The target is 3-hydroxyacyl-ACP dehydratase from Elusimicrobiaceae.

Target sequence: MSLETALKNCFTGRRENRFLYLIPPGFPAFEGHFPGNPLLPAVCQTGLCADALSRQEGKPLEISAVARAKFMRPVLPGAQVQITLTPRPDGKTLCELADPISGQKFSQIIVQVKERV

Starting nanobody, numbered sequentially along the chain: QVKLQESGGGLVQPGESLTLSCAVSVRLNSDYAMGWYRQAPGKQREMVASILSNGGIFYLDSVKGRFTVSRDNTKNTVKLQMNSLKPEDTAIYYCNAFYFEDDVVRNYWGQGTQVTVSS

Predicted starting complex, target first:
């Protein structure tokens, strides 16, 4: 199973520009990242952003650039994650990952995407 | 308000089986991510099994092949079949519902049911 498919399988709900994911303890990317302190890698977080954008636009999208990324709190095994997508004037998208209940931010990632051919 | 009521816990011997049931106070539909979590003394609560709104099912690695989660939307229940129980499965087991209720994300928990596997 590809990492992209594994990320898509974590999706569990949408309301307008907000997308819910559940990151299982056995998610493949936790292996080796890091021993004794498993954290969801940055590439998986940008992958979730691409998945959320693909669902919003109704077509397969992939990351073409990450303009900026800020990681405030780790995404741990079993985490509940809300992604909020906000369009920017420059055509990029602000992707905010947060705990959907507490509102505490995991990351803020500004991405540019392109259609996957 | 959604209320979750667990039942089916108890004291069993290693290798025995239990079925946990979670009664949901509202009509259960596919929009809900439903799951079972457990917390052993001195440990953090951990996800044991979940059924996502898309029908995907996740299991904790240590219970794969022994536990089966299912939901019956017509009976408003979520079940956890626990086979080949081991002492390390001893914990309080909680039912969880995670979903959008209108524009608000809700994370509902039951009160828990104790499972004790003696040696």

All structures and binding outcomes here are computed predictions, not experimental measurements.

## Step 1

The binder's N54 hydrogen-bonds to the backbone of target F11, while V105 rests against target L20, P100 and I101. What do the substitutions N54M and V105M do?

Computed binding goes down sharply, so the starting design remains the parent. No reliable pose emerges. Methionine cannot replace asparagine's hydrogen bond, and may be too long at 105.

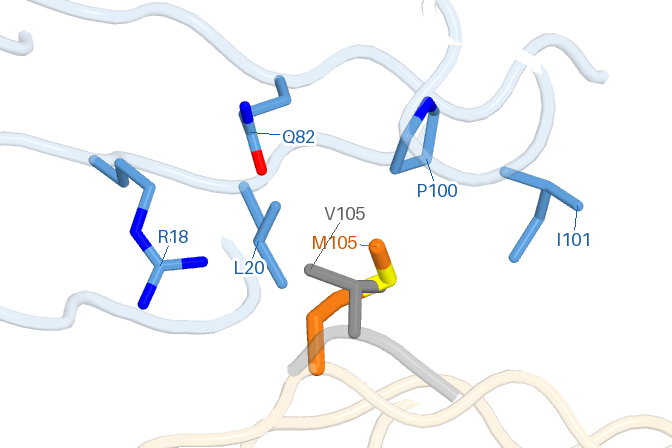
V105M near target L20, P100 and I101, with the old side chain gray, the new one orange and target residues blue. Throughout, dashed lines are the polar contacts of just the one model drawn; the text follows the consensus of the predictions, so the two can differ.

## Step 2

S53 in CDR2 hydrogen-bonds to target T12, and N54 to the F11 backbone. How do S53V and N54H fare?

They are predicted to weaken binding. Neither new residue keeps steady contact, and the salt bridge from binder D103 to target R15 disappears. Small polar side chains probably suit this backbone edge better.

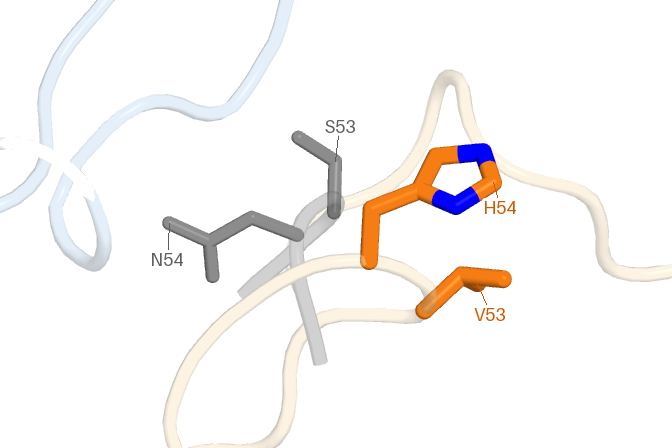
S53V and N54H, with the parent laid onto the new pose.

## Step 3

N54 bonds to the target's F11 backbone, and F58 lies against target P24. What follows from N54V with F58T?

The pair is computed to be strongly unfavorable. T58 still reaches P24, but V54 has no steady partner, and binder S53 and F98 lose contacts with target T12. Removing the amide may loosen the neighboring interface.

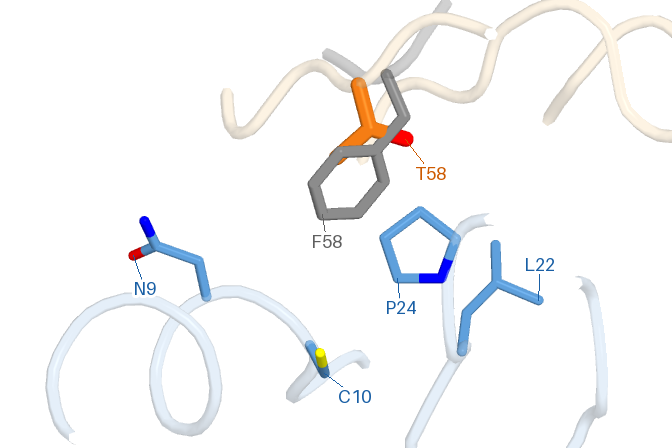
F58T beside target L22 and P24.

## Step 4

In CDR3, D102's backbone bonds to target R15, while N107 bonds to target Q80 and touches I101. What about D102S and N107Y?

These are predicted to impair binding severely, leaving the pose uncertain. Serine retains the backbone group, so a bulky tyrosine beside Q80 is the likelier problem.

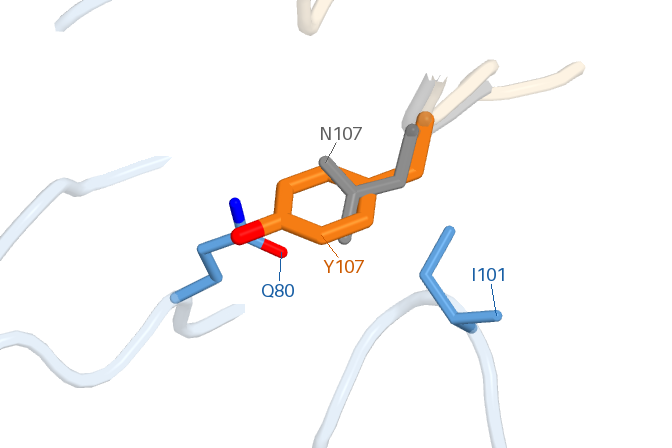
N107Y on the parent's pose, near target Q80 and I101.

## Step 5

S53 hydrogen-bonds to target T12; D103 forms a salt bridge with target R15 and a backbone bond to R18. What happens with S53L and D103E?

Computed binding goes down. L53 touches target F11 and T12 without hydrogen bonding, and N54 loses its bond to F11. The longer E103 moves its salt bridge to R18. Nonpolar contact may be a poor replacement for CDR2's polar bonds.

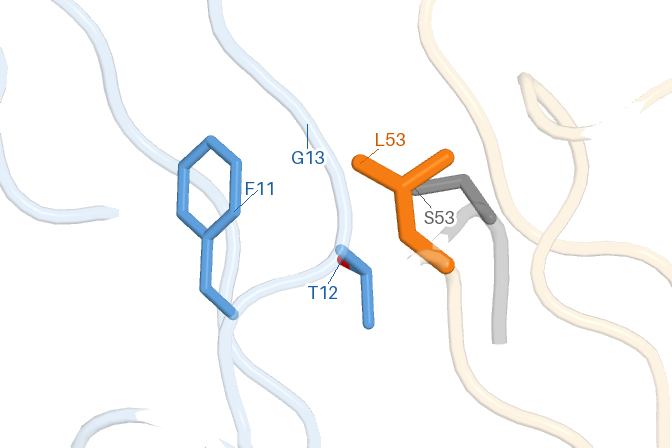
S53L beside target F11, T12 and G13.

## Step 6

N96 only grazes target Q80, whereas D103 pairs with target R15. How does the binder respond to N96R and D103S?

The combination is predicted to weaken binding greatly, with no dependable pose. Removing a negative charge and adding a positive one probably suits the target's arginines poorly.

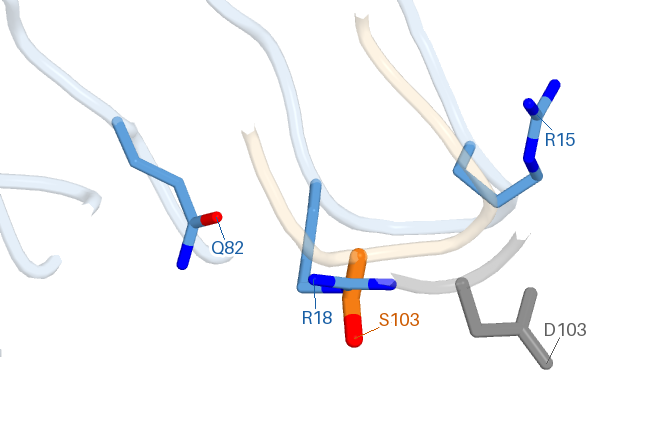
D103S on the parent's pose, near target R15 and R18.

## Step 7

L52 contacts target C10, T12 and L22, and F100 lies across target G13, R14, R15, R18 and L20. What do L52Q and F100R bring?

Computed binding drops steeply, and the binder cannot be placed reliably. Both substitutions replace hydrophobic surface with polar groups, and R100 may be repelled by the target's arginines.

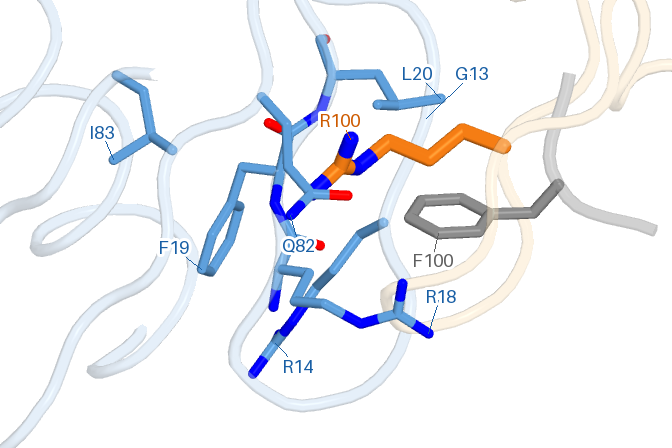
F100R on the parent's pose, near target R14, R18 and L20.

## Step 8

S53 bonds to target T12, while R106 merely brushes target I101. What is the effect of S53D with R106F?

It is computed to be highly unfavorable, and the pose is unresolved. Aspartate cannot donate a hydrogen bond as serine's hydroxyl does, which may matter beside T12.

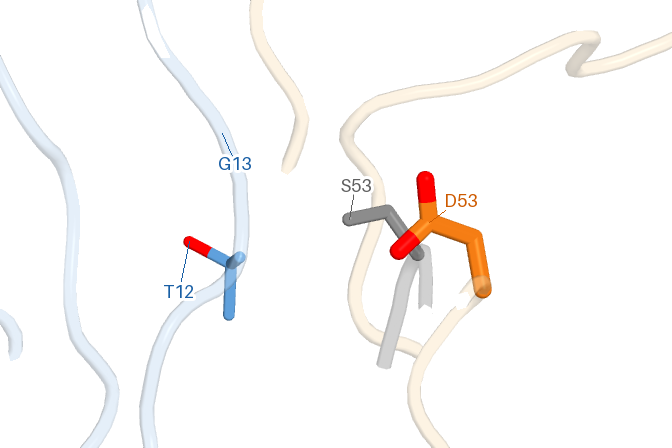
S53D beside target T12 and G13.

## Step 9

A33 in CDR1 touches target T12, and V105 meets target L20, P100 and I101. How do A33Q and V105I turn out?

They are predicted to impair binding greatly, and no convincing pose is found. Both side chains grow, so crowding at either site is plausible.

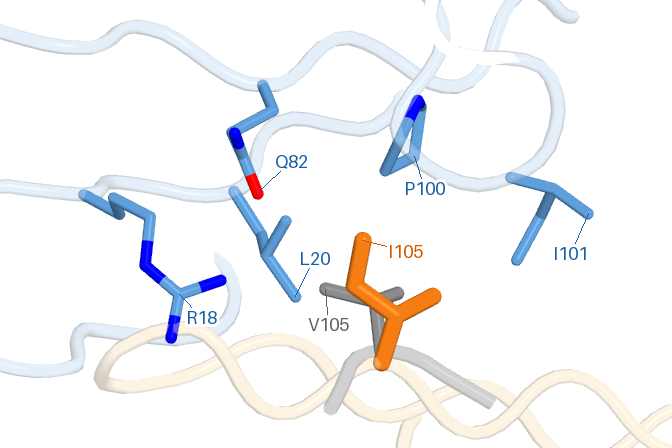
V105I on the parent's pose, near target L20, P100 and I101.

## Step 10

S50 lightly touches target L22, while F98 sits among target T12, L20, Q80 and P100. Where do S50H and F98S lead?

Computed binding falls a long way, without a trustworthy pose. Losing the ring probably leaves a central gap, though histidine could also crowd L22.

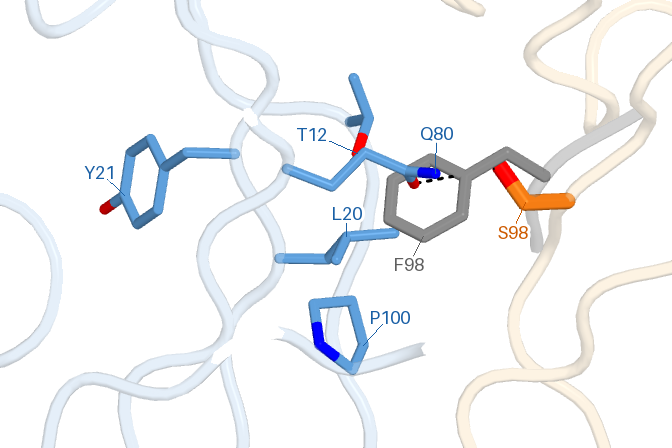
F98S amid target T12, L20, Q80 and P100.

## Step 11

D102 reaches target R15 through its backbone, and V105 contacts target L20, P100 and I101. What comes of D102G and V105P?

They are predicted to improve binding, and this design becomes the parent. G102 keeps the backbone bond, and P105 keeps L20 and P100 but releases I101. Binder L60 gains target P25, while A33 and L52 leave T12. Flexible glycine and rigid proline may together favor the bound loop shape.

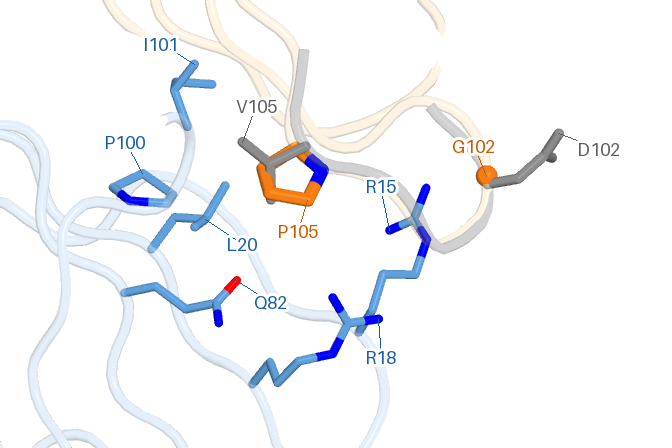
V105P and D102G near target R15, L20 and P100.

## Step 12

F58 rests against target P24, and F100 spans target G13, R14, R15, R18 and L20. What do F58Y and F100W change?

Computed binding goes up, making this the new parent. Y58 keeps P24, and W100 retains the old contacts while hydrogen-bonding to the G13 backbone. Binder Y37 gains a bond to the target's G78 backbone, though N54 loses its bond to F11. Rings that also donate hydrogen bonds seem to suit these sites.

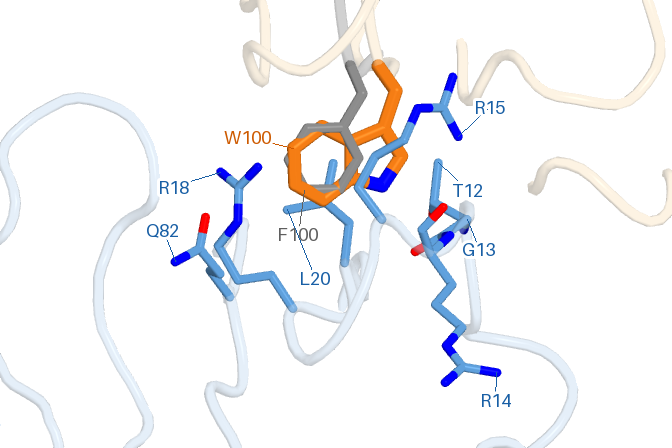
F100W beside target G13, R14, R15, R18 and L20.

## Step 13

Y58 contacts target P24, and D103 binds target R15 and R18. How do Y58M and D103W compare with the parent?

They are predicted to weaken binding drastically, and the pose becomes unreliable. Losing the ring at 58, the salt bridge at 103, or both could be responsible.

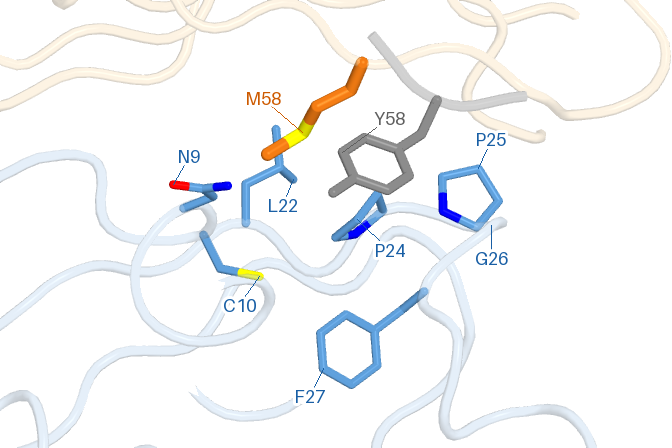
Y58M near target L22, P24 and P25.

## Step 14

Y58 meets target P24, while W100 bonds to target G13 and covers the stretch around R15. What results from Y58F and W100D?

The pair is computed to be very unfavorable, with no settled pose. Although aspartate could attract the arginines, it probably cannot replace tryptophan's broad packing surface.

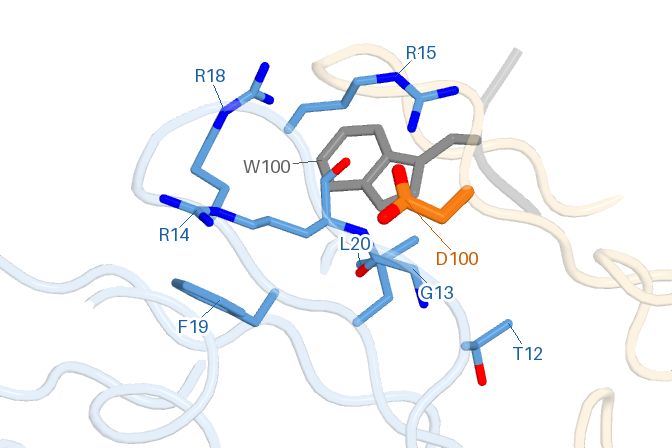
W100D on the parent's pose, near target G13, R15 and R18.

## Step 15

L52 now touches target L22 and P24, and Y99 skims target L20. What do L52M and Y99G do?

Computed binding is essentially unchanged, and the parent stays. M52 additionally reaches target C10, while G99 remains marginal. Either both substitutions matter little or their effects cancel.

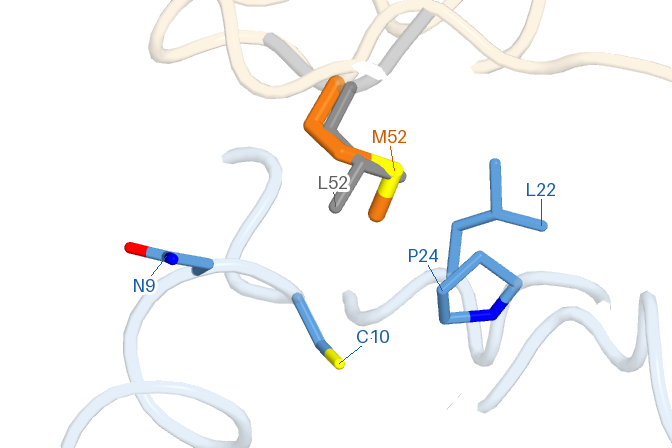
L52M beside target C10, L22 and P24.

## Step 16

Y58 lies against target P24, and P105 against target L20 and P100. What happens when Y58F and P105V restore the starting residues?

Computed binding goes down substantially. V105 regains target I101, F58 adds L22, and binder D31 forms a salt bridge with R15, but Y37 loses its bond to G78. The contacts alone do not explain so large a drop; the hydroxyl, the proline or both may steady the pose.

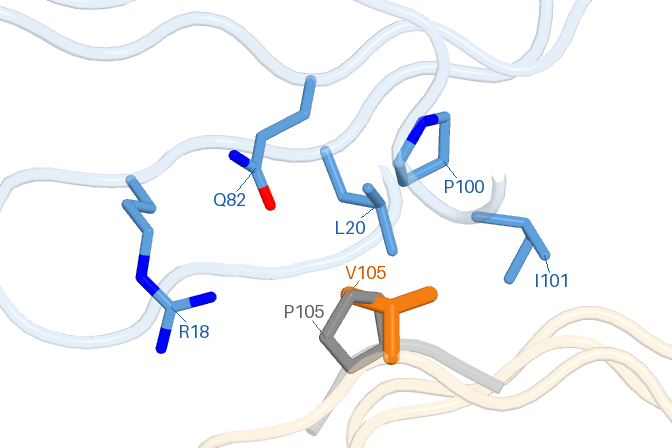
P105V near target L20, P100 and I101.

## Step 17

D31 only brushes target T12, and Y59 grazes target P25 and G26. How do D31Y and Y59R fare?

They are predicted to impair binding severely, leaving no credible pose. Such faint contacts offer little explanation, although the more positive charge may disfavor the target's arginines.

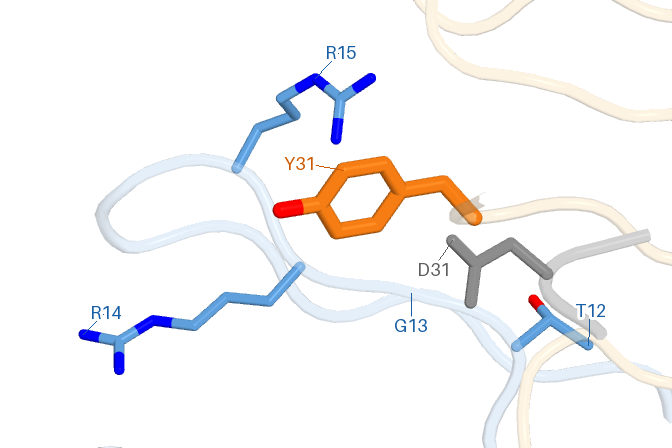
D31Y near target T12, R14 and R15.

## Step 18

L52 contacts target L22 and P24, while G56 has no steady partner. What follows from L52M with G56A?

This pair is predicted to strengthen binding and is kept. M52 adds target C10, A56 touches target N9, and binder Y58 gains a hydrogen bond to N9 and contact with P25. Since L52M with Y99G was neutral, alanine may contribute, but it is never tested alone.

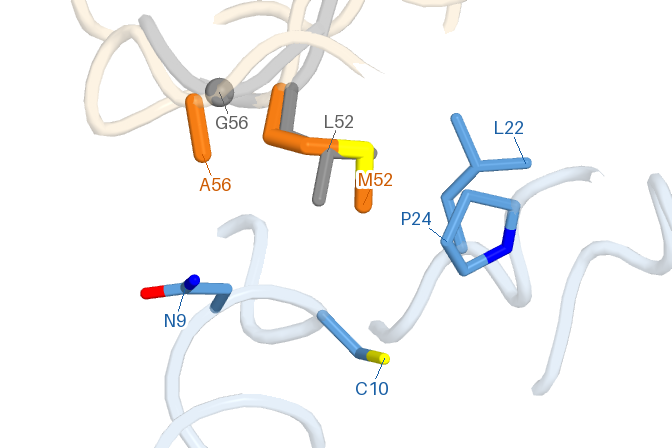
L52M and G56A near target N9, C10, L22 and P24.

## What the predictions favor

The best design carries L52M, G56A, F58Y, F100W, D102G and V105P. It has a confidently modelled interface and is predicted to bind far better than the start.

Final sequence: QVKLQESGGGLVQPGESLTLSCAVSVRLNSDYAMGWYRQAPGKQREMVASIMSNGAIYYLDSVKGRFTVSRDNTKNTVKLQMNSLKPEDTAIYYCNAFYWEGDVPRNYWGQGTQVTVSS

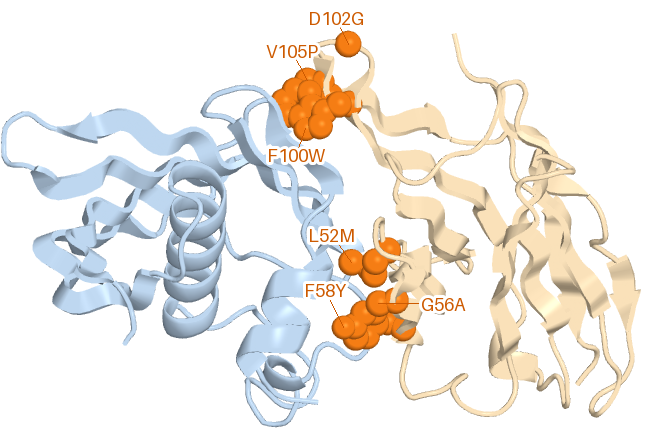
The final complex, with the target pale blue, the binder pale orange and substituted side chains as orange spheres.

Because substitutions come in pairs, individual preferences are inferences. In CDR3, the predictions favor aromatic F98 and W100 over the target strands around T12 and L20, and D103 paired with target R15. Glycine at 102 with proline at 105 suits the loop, while binder N96 and N107 hydrogen-bond to target Q80.

In CDR2, they favor hydrophobic M52 against target C10, L22 and P24, and small polar S53 and N54 beside target T12 and N9. A56 and Y58 also meet N9, with the tyrosine extending to P24 and P25. Framework residues Y37 and M47 complete the interface around target G78.

The predictions argue against removing the aromatic rings at 58, 98 and 100, replacing S53, N54 or D103, adding bulk at 33, 105 or 107, and bringing positive charge toward the target's arginines.